User: The target is a putative periplasmic or secreted lipoprotein from Gynuella sunshinyii, possibly just one domain of it. The binder is an antibody Fv.

Target: MAPDYSNDLSARTVGEVMDDNNIEAQVEEDIVASDPIFKDARIRVISHSGKVLIVGQVPEQRLIPIATQIAQKVRKVTSVHNELTVGPKLSAAIKANDSWQAIKVKSRMFTTDNFPSKNINIIVENGIVYLMGRVSKDIAQRAGQIASEVGGVQKVVLLFEEPSKL

Starting heavy and light chains: VH: EVQLVESGAEVVKPGASVKMSCKASGYTFSKYIMHWIKQTPGQGLEWIGAIIPEDGLTSYTQKFKVKATLTSDKSSSTAYMQLSSLTSEDSAVYFCARLVSSSVSRSSYWGQGTSVTVSS VL: DIVMTQSPASLTVSLGQRATISCRASKSVQDSGNTNLHWYQQRPGQPPKLLIYLASNLASGVPARFNGSGSGTDFTLNIHPVEEEDAATYYCQHDFYFPVTFGSGTKLEIK

Predicted starting complex, target first:
């Protein structure tokens, strides 16, 4: 991958993307290693700029805070948003619909003029759309509005950070 | 003007594979969902699946999940569908289409159709 | 899957009369913001052409004699007055939930 010399504070550098990928893998590995019961869970871990989202289903309520505590200890994690619920793993039908909703939301954002869709991660789990990225407050609100207008989308959760920690 | 131009008719034997193409022009190919639809005489329109070329994300009906493979080439603005392990039930006209979306597009555009005939 | 049931499967209508085609979805294809039901016309040997989007809006270049209506699960396409060029098959379609489905089709013949 060629180096990115852009001054776009909203875009992740190659190094940040690699760090996020490593965070996702390490959090997933550490969760599975912590207790055998996690083999009965559906766990999805997404990291953007060190902000971690955990979604899925666990068989017992007690596992939810355990997943957060494990994620918090992983190097370069800055915050953890745990959206796990207690219940059975999603059916194939629900997962297929989640994927379809993600495609529709992505297309809507890609086709919006003057909108930095490349800076926004879209995750759909059990009918809920999660939006992550490093974008301005105005872009975050617009992203939420755009996602909510897609047919069949019932709930949108905004998990953005502003690029100017400056 | 938006146009979708599909590859030509195919006559193939059972068990073979076929790969058809859909060349798009007149819009930003990578940003819009490309759909694939099967039409069998007397049986109407059957949605196979879709691809969003920007990141290659696909969706398939259960019936076509093993049968069909959707790909795209952003540099040539071309979508592809490969059908494998063909049987006579796969004989149909196959359309690529950019369909109406309540949040994206108020128009639809269809290719002219690729006829596939599977005969022994 | 949302099953889209059209009726009738075929009909024959005299020039200048009214054709009425119904489409029933097995689940609602509507939310508070959108009615995700579309109608297509397919003439023999041609790809489908959009007639009506979002239940009731005419697509560009479609004559006003086409009219779509309905909500929730029950939708109607009316053609009045029917012209010779309207001989075609008509399909309803949704993209609200996975998977995208089309109606069973209604063939209109002109006598």
């Amino acid at each position: 991958m060629a180096p990115d010399y852009s001054n776009d504070l909203s875009a992740r550098t190659v190094g940040e993307v690699m760090d996020d990928n490593n965070i996702e893998a390490q959090v997933e590995e550490d969760i599975v290693a912590s207790d055998p019961i996690f083999k009965d869970a559906r766990i999805r871990v997404i990291s953007h700029s060190g902000k971690v989202l955990i979604v899925g289903q666990v068989p017992e309520q007690r596992l939810i805070p355990i997943a957060t505590q494990i994620a918090q200890k992983v190097r370069k994690v800055t915050s953890v948003h745990n959206e796990l619920t207690v219940g059975p793993k999603l059916s194939a039908a629900i997962k297929a619909n989640d994927s379809w909703q993600a495609i529709k939301v992505k297309s809507r954002m890609f086709t919006t003029d003057n909108f930095p869709s490349k800076n926004i991660n879209i995750i759909v789990e059990n009918g809920i759309v999660y939006l992550m990225g490093r974008v301005s407050k105005d872009i975050a609100q617009r992203a939420g509005q755009i996602a909510s207008e897609v047919g069949g989308v019932q709930k949108v959760v905004l998990l953005f950070e502003e690029p100017s920690k400056l | 003007e938006v146009q979708l131009v599909e590859s030509g008719a195919e006559v193939v034997k059972p068990g073979a594979s076929v790969k058809m193409s859909c060349k798009a022009s007149g819009y930003t190919f990578s940003k819009y969902i490309m759909h694939w639809i099967k039409q069998t005489p007397g049986q109407g329109l059957e949605w196979i699946g879709a691809i969003i070329p920007e990141d290659g994300l696909t969706s398939y009906t259960q019936k076509f999940k093993v049968k069909a493979t959707l790909t795209s080439d952003k540099s040539s603005s071309t979508a592809y569908m490969q059908l494998s392990s063909l049987t006579s039930e796969d004989s149909a006209v196959y359309f690529c289409a950019r369909l109406v979306s309540s949040s994206v597009s108020r128009s639809s555009y269809w290719g002219q159709g690729t006829s596939v005939t599977v005969s022994s | 899957d949302i099953v889209m049931t059209q009726s009738p499967a075929s009909l024959t209508v005299s020039l200048g009369q009214r054709a009425t085609i119904s489409c029933r979805a097995s689940k609602s294809v509507q939310d508070s913001g959108n009615t995700n039901l579309h109608w297509y016309q397919q003439r023999p040997g041609q790809p489908p052409k959009l007639l009506i989007y979002l239940a009731s809006n005419l697509a560009s270049g479609v004559p006003a004699r086409f009219n779509g209506s309905g909500s929730g699960t029950d939708f109607t396409l009316n053609i009045h007055p029917v012209e010779e060029e309207d001989a075609a098959t008509y399909y309803c379609q949704h993209d609200f939930y996975f998977p995208v489905t089309f109606g069973s089709g209604t063939k209109l013949e002109i006598k």

Where is the site?

Expert: It covers a helical stretch of the target from A96 to T111, plus S148, E149 and the loop from V150 to G152. Numbering is sequential along each chain, and antibody residues are marked heavy or light. All structures and binding effects here are computed, not measured. Each mutant is built from and compared with the incumbent, the best design so far.

User: Do heavy S103→I and light F96→Y reduce affinity for the target?

Expert: No, predicted affinity is about the same. Isoleucine gives up serine's backbone hydrogen bond to target R108 and leans on E149 instead. Tyrosine keeps phenylalanine's backbone bonds to target Q101 and K104 and its fit against G151 and G152.

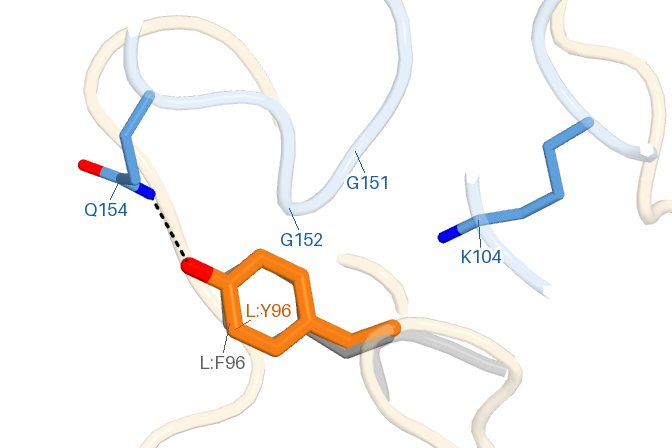
Light F96→Y beside target K104, G151 and G152, with the old side chain gray, the new one orange and target residues blue. Here and below, any dashes link polar atoms that lie close in one sampled model; the text goes by what most predictions agree on, which may be fewer bonds.

User: Summarise the consequence of heavy K31→D with light Y97→E.

Expert: Greatly reduced predicted binding. The lysine has a backbone bond to target S107 and rests on F110, while the tyrosine grazes N97, W100 and Q101. The mutant cannot be placed reliably, so contacts cannot explain the loss.

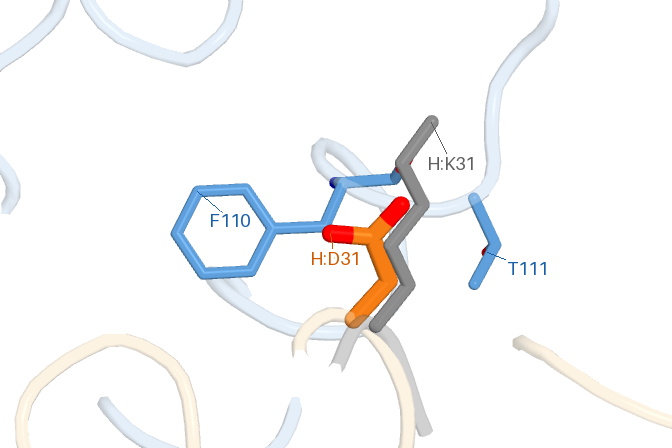
Heavy K31→D near target F110 and T111.

User: Tell me whether heavy I33→W with light F98→S affects binding.

Expert: It seems to: predicted binding weakens sharply, with no trustworthy pose. Tryptophan may crowd the spot where isoleucine meets target I103 and S107, or serine may be too small to cover A96, N97 and W100 as phenylalanine does.

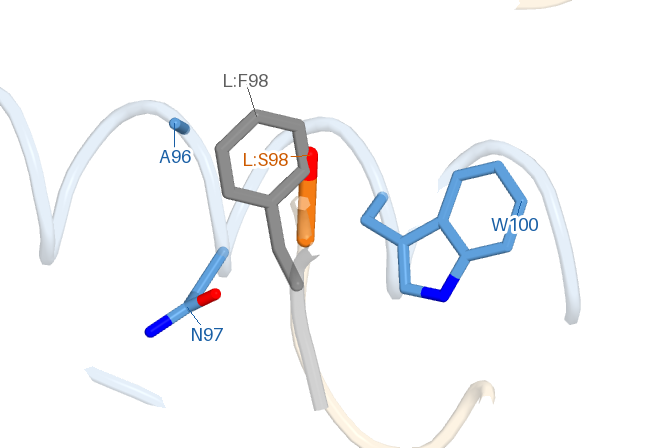
Light F98→S near target A96, N97 and W100.

User: What happens if we go with heavy S102→W and light D31→I?

Expert: Modelled binding gets weaker. Tryptophan reaches target K104, R108 and E149, where serine only brushes G151. But isoleucine cannot make aspartate's hydrogen bond to the G152 backbone, and backbone bonds to R108 and W100 also go. The added surface apparently fails to compensate.

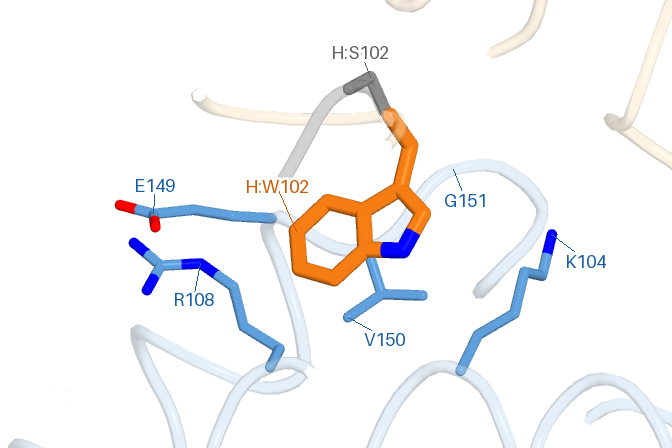
Heavy S102→W among target K104, R108 and E149.

User: Do heavy V104→Y and light D31→V reduce affinity?

Expert: Yes, predicted affinity falls. Tyrosine retains valine's contact with target R108 and T111 and hydrogen-bonds to S107. On the light chain, another nonpolar side chain forfeits the G152 bond, a plausible cost shared with the previous mutant.

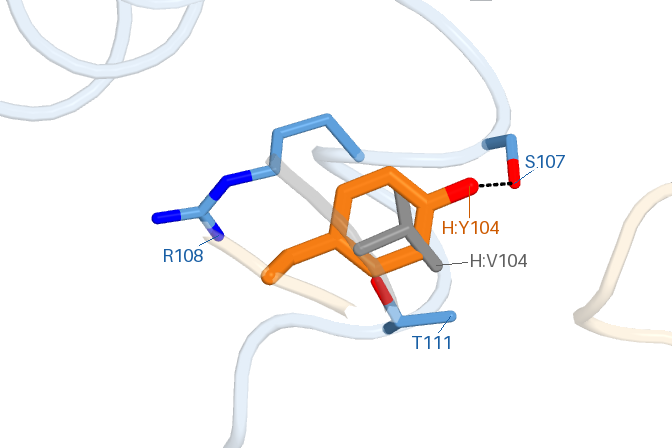
Heavy V104→Y beside target S107, R108 and T111.

User: Summarise the consequence of heavy V104→I with light V100→F.

Expert: Much reduced binding in the model. Phenylalanine still meets target W100, but the pose shifts. Isoleucine touches F110 instead of S107, R108 and T111, and heavy K31 and Y32 lose their hold. Extra bulk may be displacing the antibody.

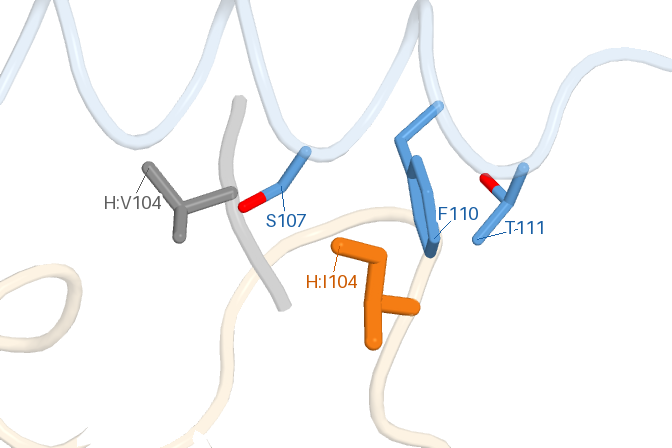
Heavy V104→I near target S107, F110 and T111, with the old binder laid onto the new pose.

User: Tell me whether heavy Y32→F with heavy S102→G affects binding.

Expert: It doesn't appear to in the prediction. The ring rests on target T111 with or without its hydroxyl, and glycine, like serine, makes only glancing contact. Backbone bonds to R108 and W100 disappear without evident cost, so their loss alone may not explain the earlier heavy S102→W mutant.

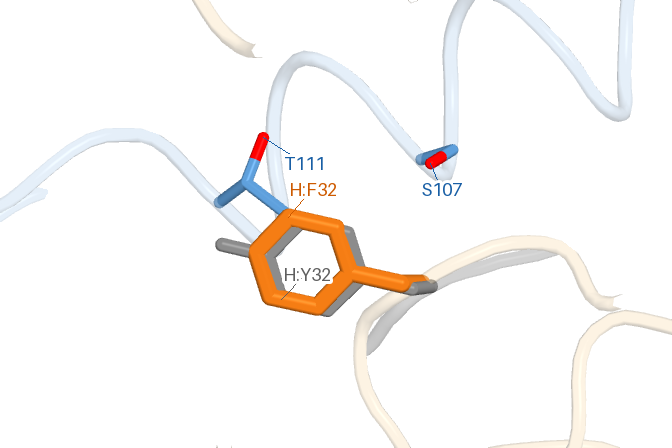
Heavy Y32→F near target S107 and T111.

User: What happens with heavy I33→V and heavy I52→L?

Expert: Nothing really; predicted binding is roughly unchanged. Valine trades target I103 and S107 for W100, while leucine keeps I103, S107 and F110 but releases K106. Similar aliphatic side chains seem to suit this largely hydrophobic patch.

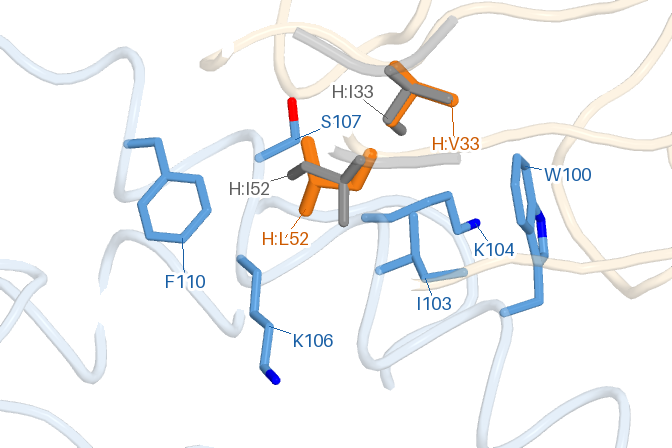
Heavy I52→L and I33→V beside target W100, I103, S107 and F110.

User: Do heavy A50→H and light F96→Y reduce affinity?

Expert: Yes, the prediction is weaker. Histidine presses on target W100, which alanine scarcely reaches, but heavy H35 loses W100 and heavy K31 loses S107 and F110. Tyrosine drops the Q101 bond. Since it is tolerated in the first mutant, crowding by histidine is the likelier cause.

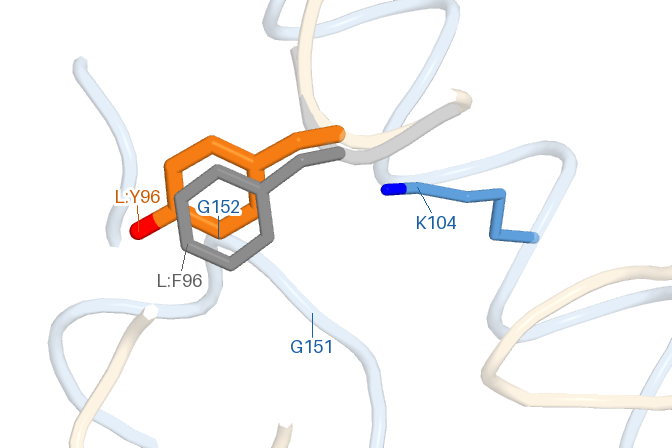
Light F96→Y near target K104, G151 and G152.

User: Summarise the consequence of heavy E54→L with light D95→W.

Expert: Strongly reduced predicted binding. Leucine lies against target F110 just as glutamate does. Tryptophan touches W100 but loses aspartate's backbone bonds to W100 and K104, and heavy K31 loses its S107 bond. The large ring may distort the light loop.

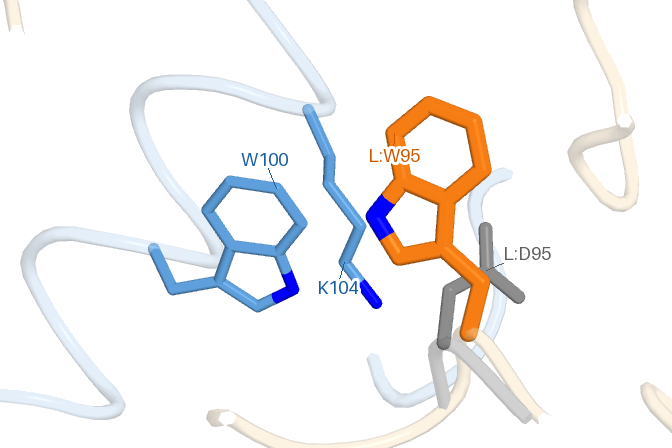
Light D95→W beside target W100 and K104.

User: Tell me whether heavy D55→N with heavy S103→N affects binding.

Expert: It seems to: computed binding weakens. Neutralising the aspartate removes its salt bridge with target K106, and heavy N103 loses serine's bond to R108. Because the first mutant tolerates losing that bond, I suspect the salt bridge matters more.

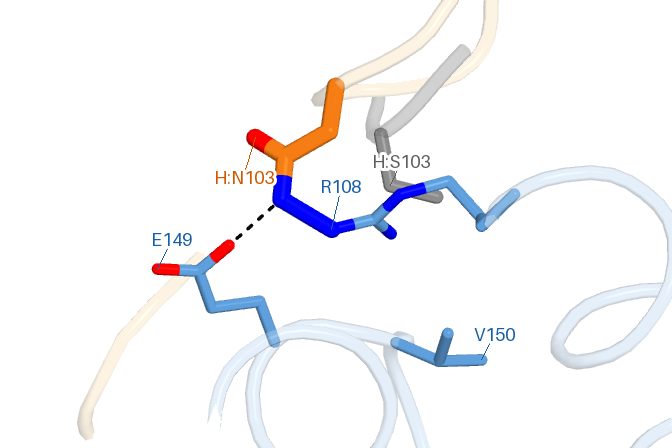
Heavy S103→N near target R108, E149 and V150.

User: What happens with heavy S101→L and light D31→N?

Expert: Predicted binding improves, and this becomes the incumbent. Serine has no steady contact, whereas leucine lies against target K104, S107 and R108, probably using the nonpolar stems of the basic residues. Heavy S102 takes over hydrogen bonding to R108 from heavy S103. Asparagine loses the G152 bond and only skims that loop, so the bond is not essential. Leucine looks the likelier contributor, though neither replacement is tested alone.

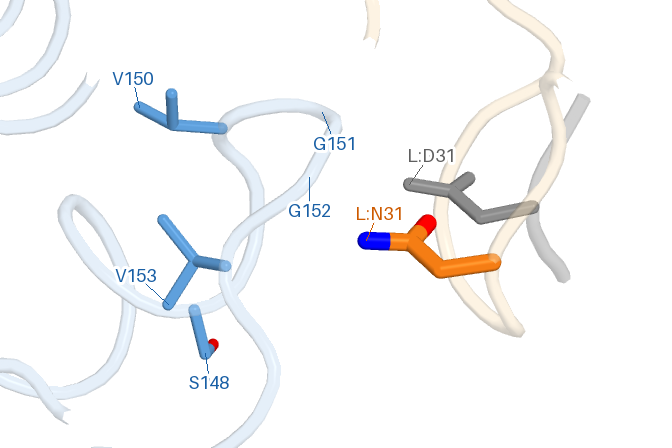
Light D31→N along target S148, V150, G151 and G152.

User: Do heavy L57→N and light F98→K reduce affinity?

Expert: No, predicted affinity holds about level. Asparagine keeps target I103 but lets go of K106. Lysine preserves phenylalanine's contacts with A96, N97 and W100, including the backbone bond to N97, suggesting that a long side chain can stand in for the ring.

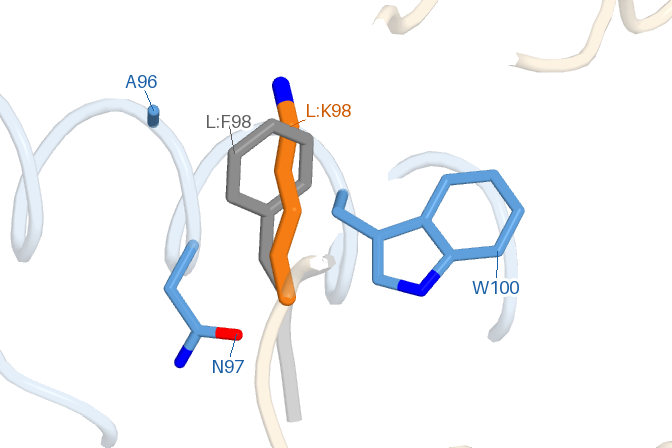
Light F98→K beside target A96, N97 and W100.

User: Summarise the consequence of heavy S102→D with light F98→H.

Expert: Enhanced predicted binding, making this the incumbent. Aspartate turns serine's hydrogen bond with target R108 into a salt bridge, while histidine keeps phenylalanine's contacts. Light N31 also gains a bond to the V150 backbone, and light D95 one to W100. The charge pairing is a plausible cause, but histidine may share the credit.

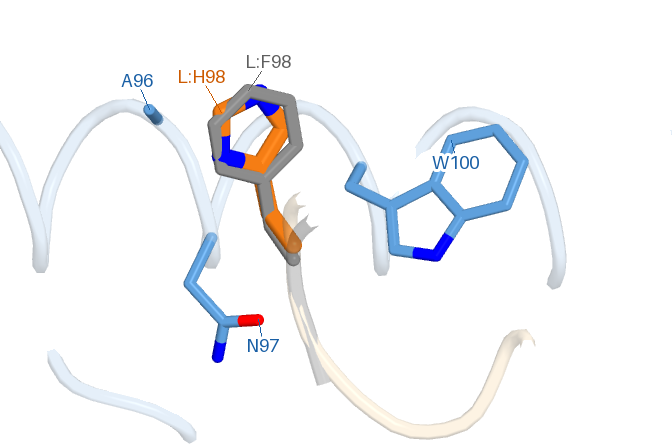
Light F98→H beside target A96, N97 and W100.

User: Tell me whether light G33→H with light F96→Y affects binding.

Expert: It doesn't appear to in the model. Histidine reaches target S148 and E149, where glycine has no lasting contact, and tyrosine preserves phenylalanine's interactions. Extra contact at this edge seems to add little.

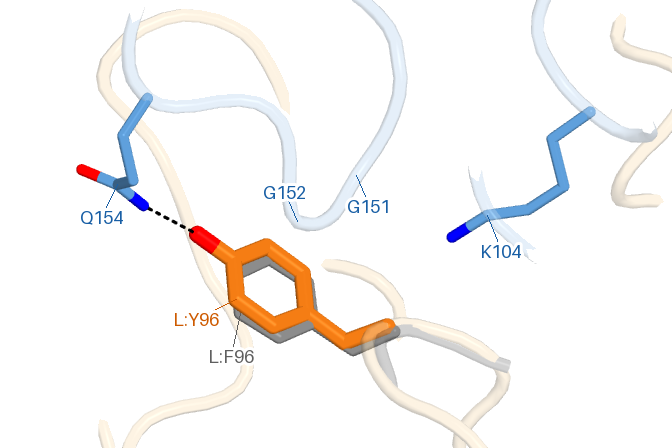
Light F96→Y near target K104, G151 and G152.

User: What happens with heavy H35→I and light D95→Y?

Expert: Predicted binding gets much weaker. Isoleucine loses histidine's contact with target W100, and tyrosine keeps the backbone bond to K104 but not to W100. Both replacements loosen the hold on that tryptophan, so either could be responsible.

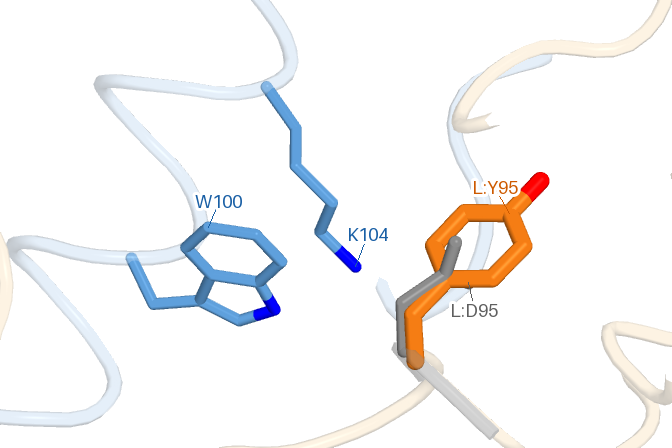
Light D95→Y beside target W100 and K104.

User: Do heavy K31→D and light G33→H reduce affinity?

Expert: No, predicted affinity stays much the same. Histidine again meets target S148 and E149. Aspartate keeps lysine's F110 contact and its S107 bond, which uses the backbone and needs no particular charge. That points to light Y97→E in the second mutant's loss, although the backgrounds differ.

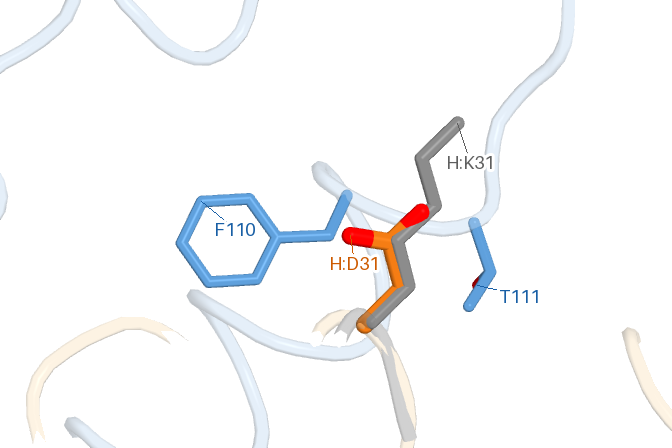
Heavy K31→D near target F110 and T111.

User: Which design is best overall?

Expert: The incumbent carrying heavy S101→L and S102→D with light D31→N and F98→H. It is predicted to bind far better than the start, with a confidently modelled interface.

Final sequences: VH: EVQLVESGAEVVKPGASVKMSCKASGYTFSKYIMHWIKQTPGQGLEWIGAIIPEDGLTSYTQKFKVKATLTSDKSSSTAYMQLSSLTSEDSAVYFCARLVLDSVSRSSYWGQGTSVTVSS VL: DIVMTQSPASLTVSLGQRATISCRASKSVQNSGNTNLHWYQQRPGQPPKLLIYLASNLASGVPARFNGSGSGTDFTLNIHPVEEEDAATYYCQHDFYHPVTFGSGTKLEIK

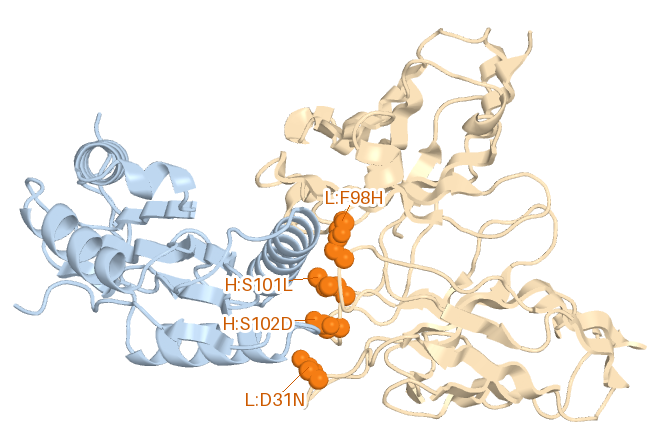
The final complex, with the target pale blue, the binder pale orange and side chains that differ from the start as orange spheres.

User: What does this target want from a binder?

Expert: The predictions favor a close, uncrowded fit around target W100, provided by heavy H35 and W47 and light D95, H98 and V100. Light 98 accepts a ring or a long side chain. Target I103 and F110 suit moderate aliphatic residues at heavy 33 and 52.

On the basic residues, the predictions favor leucine at heavy 101 against target K104 and R108, and aspartates at heavy 55 and 102 pairing with K106 and R108. The loop around target G151 suits an aromatic at light 96 and a polar residue at light 31.

Replacements to avoid, with the caveat that each is seen only in a pair, are aromatics at light 95, nonpolar residues at light 31, and more bulk at heavy 33, 50 or 104 or light 100. The same goes for tryptophan at heavy 102, serine at light 98, glutamate at light 97, and giving up heavy H35 or the charge of heavy D55.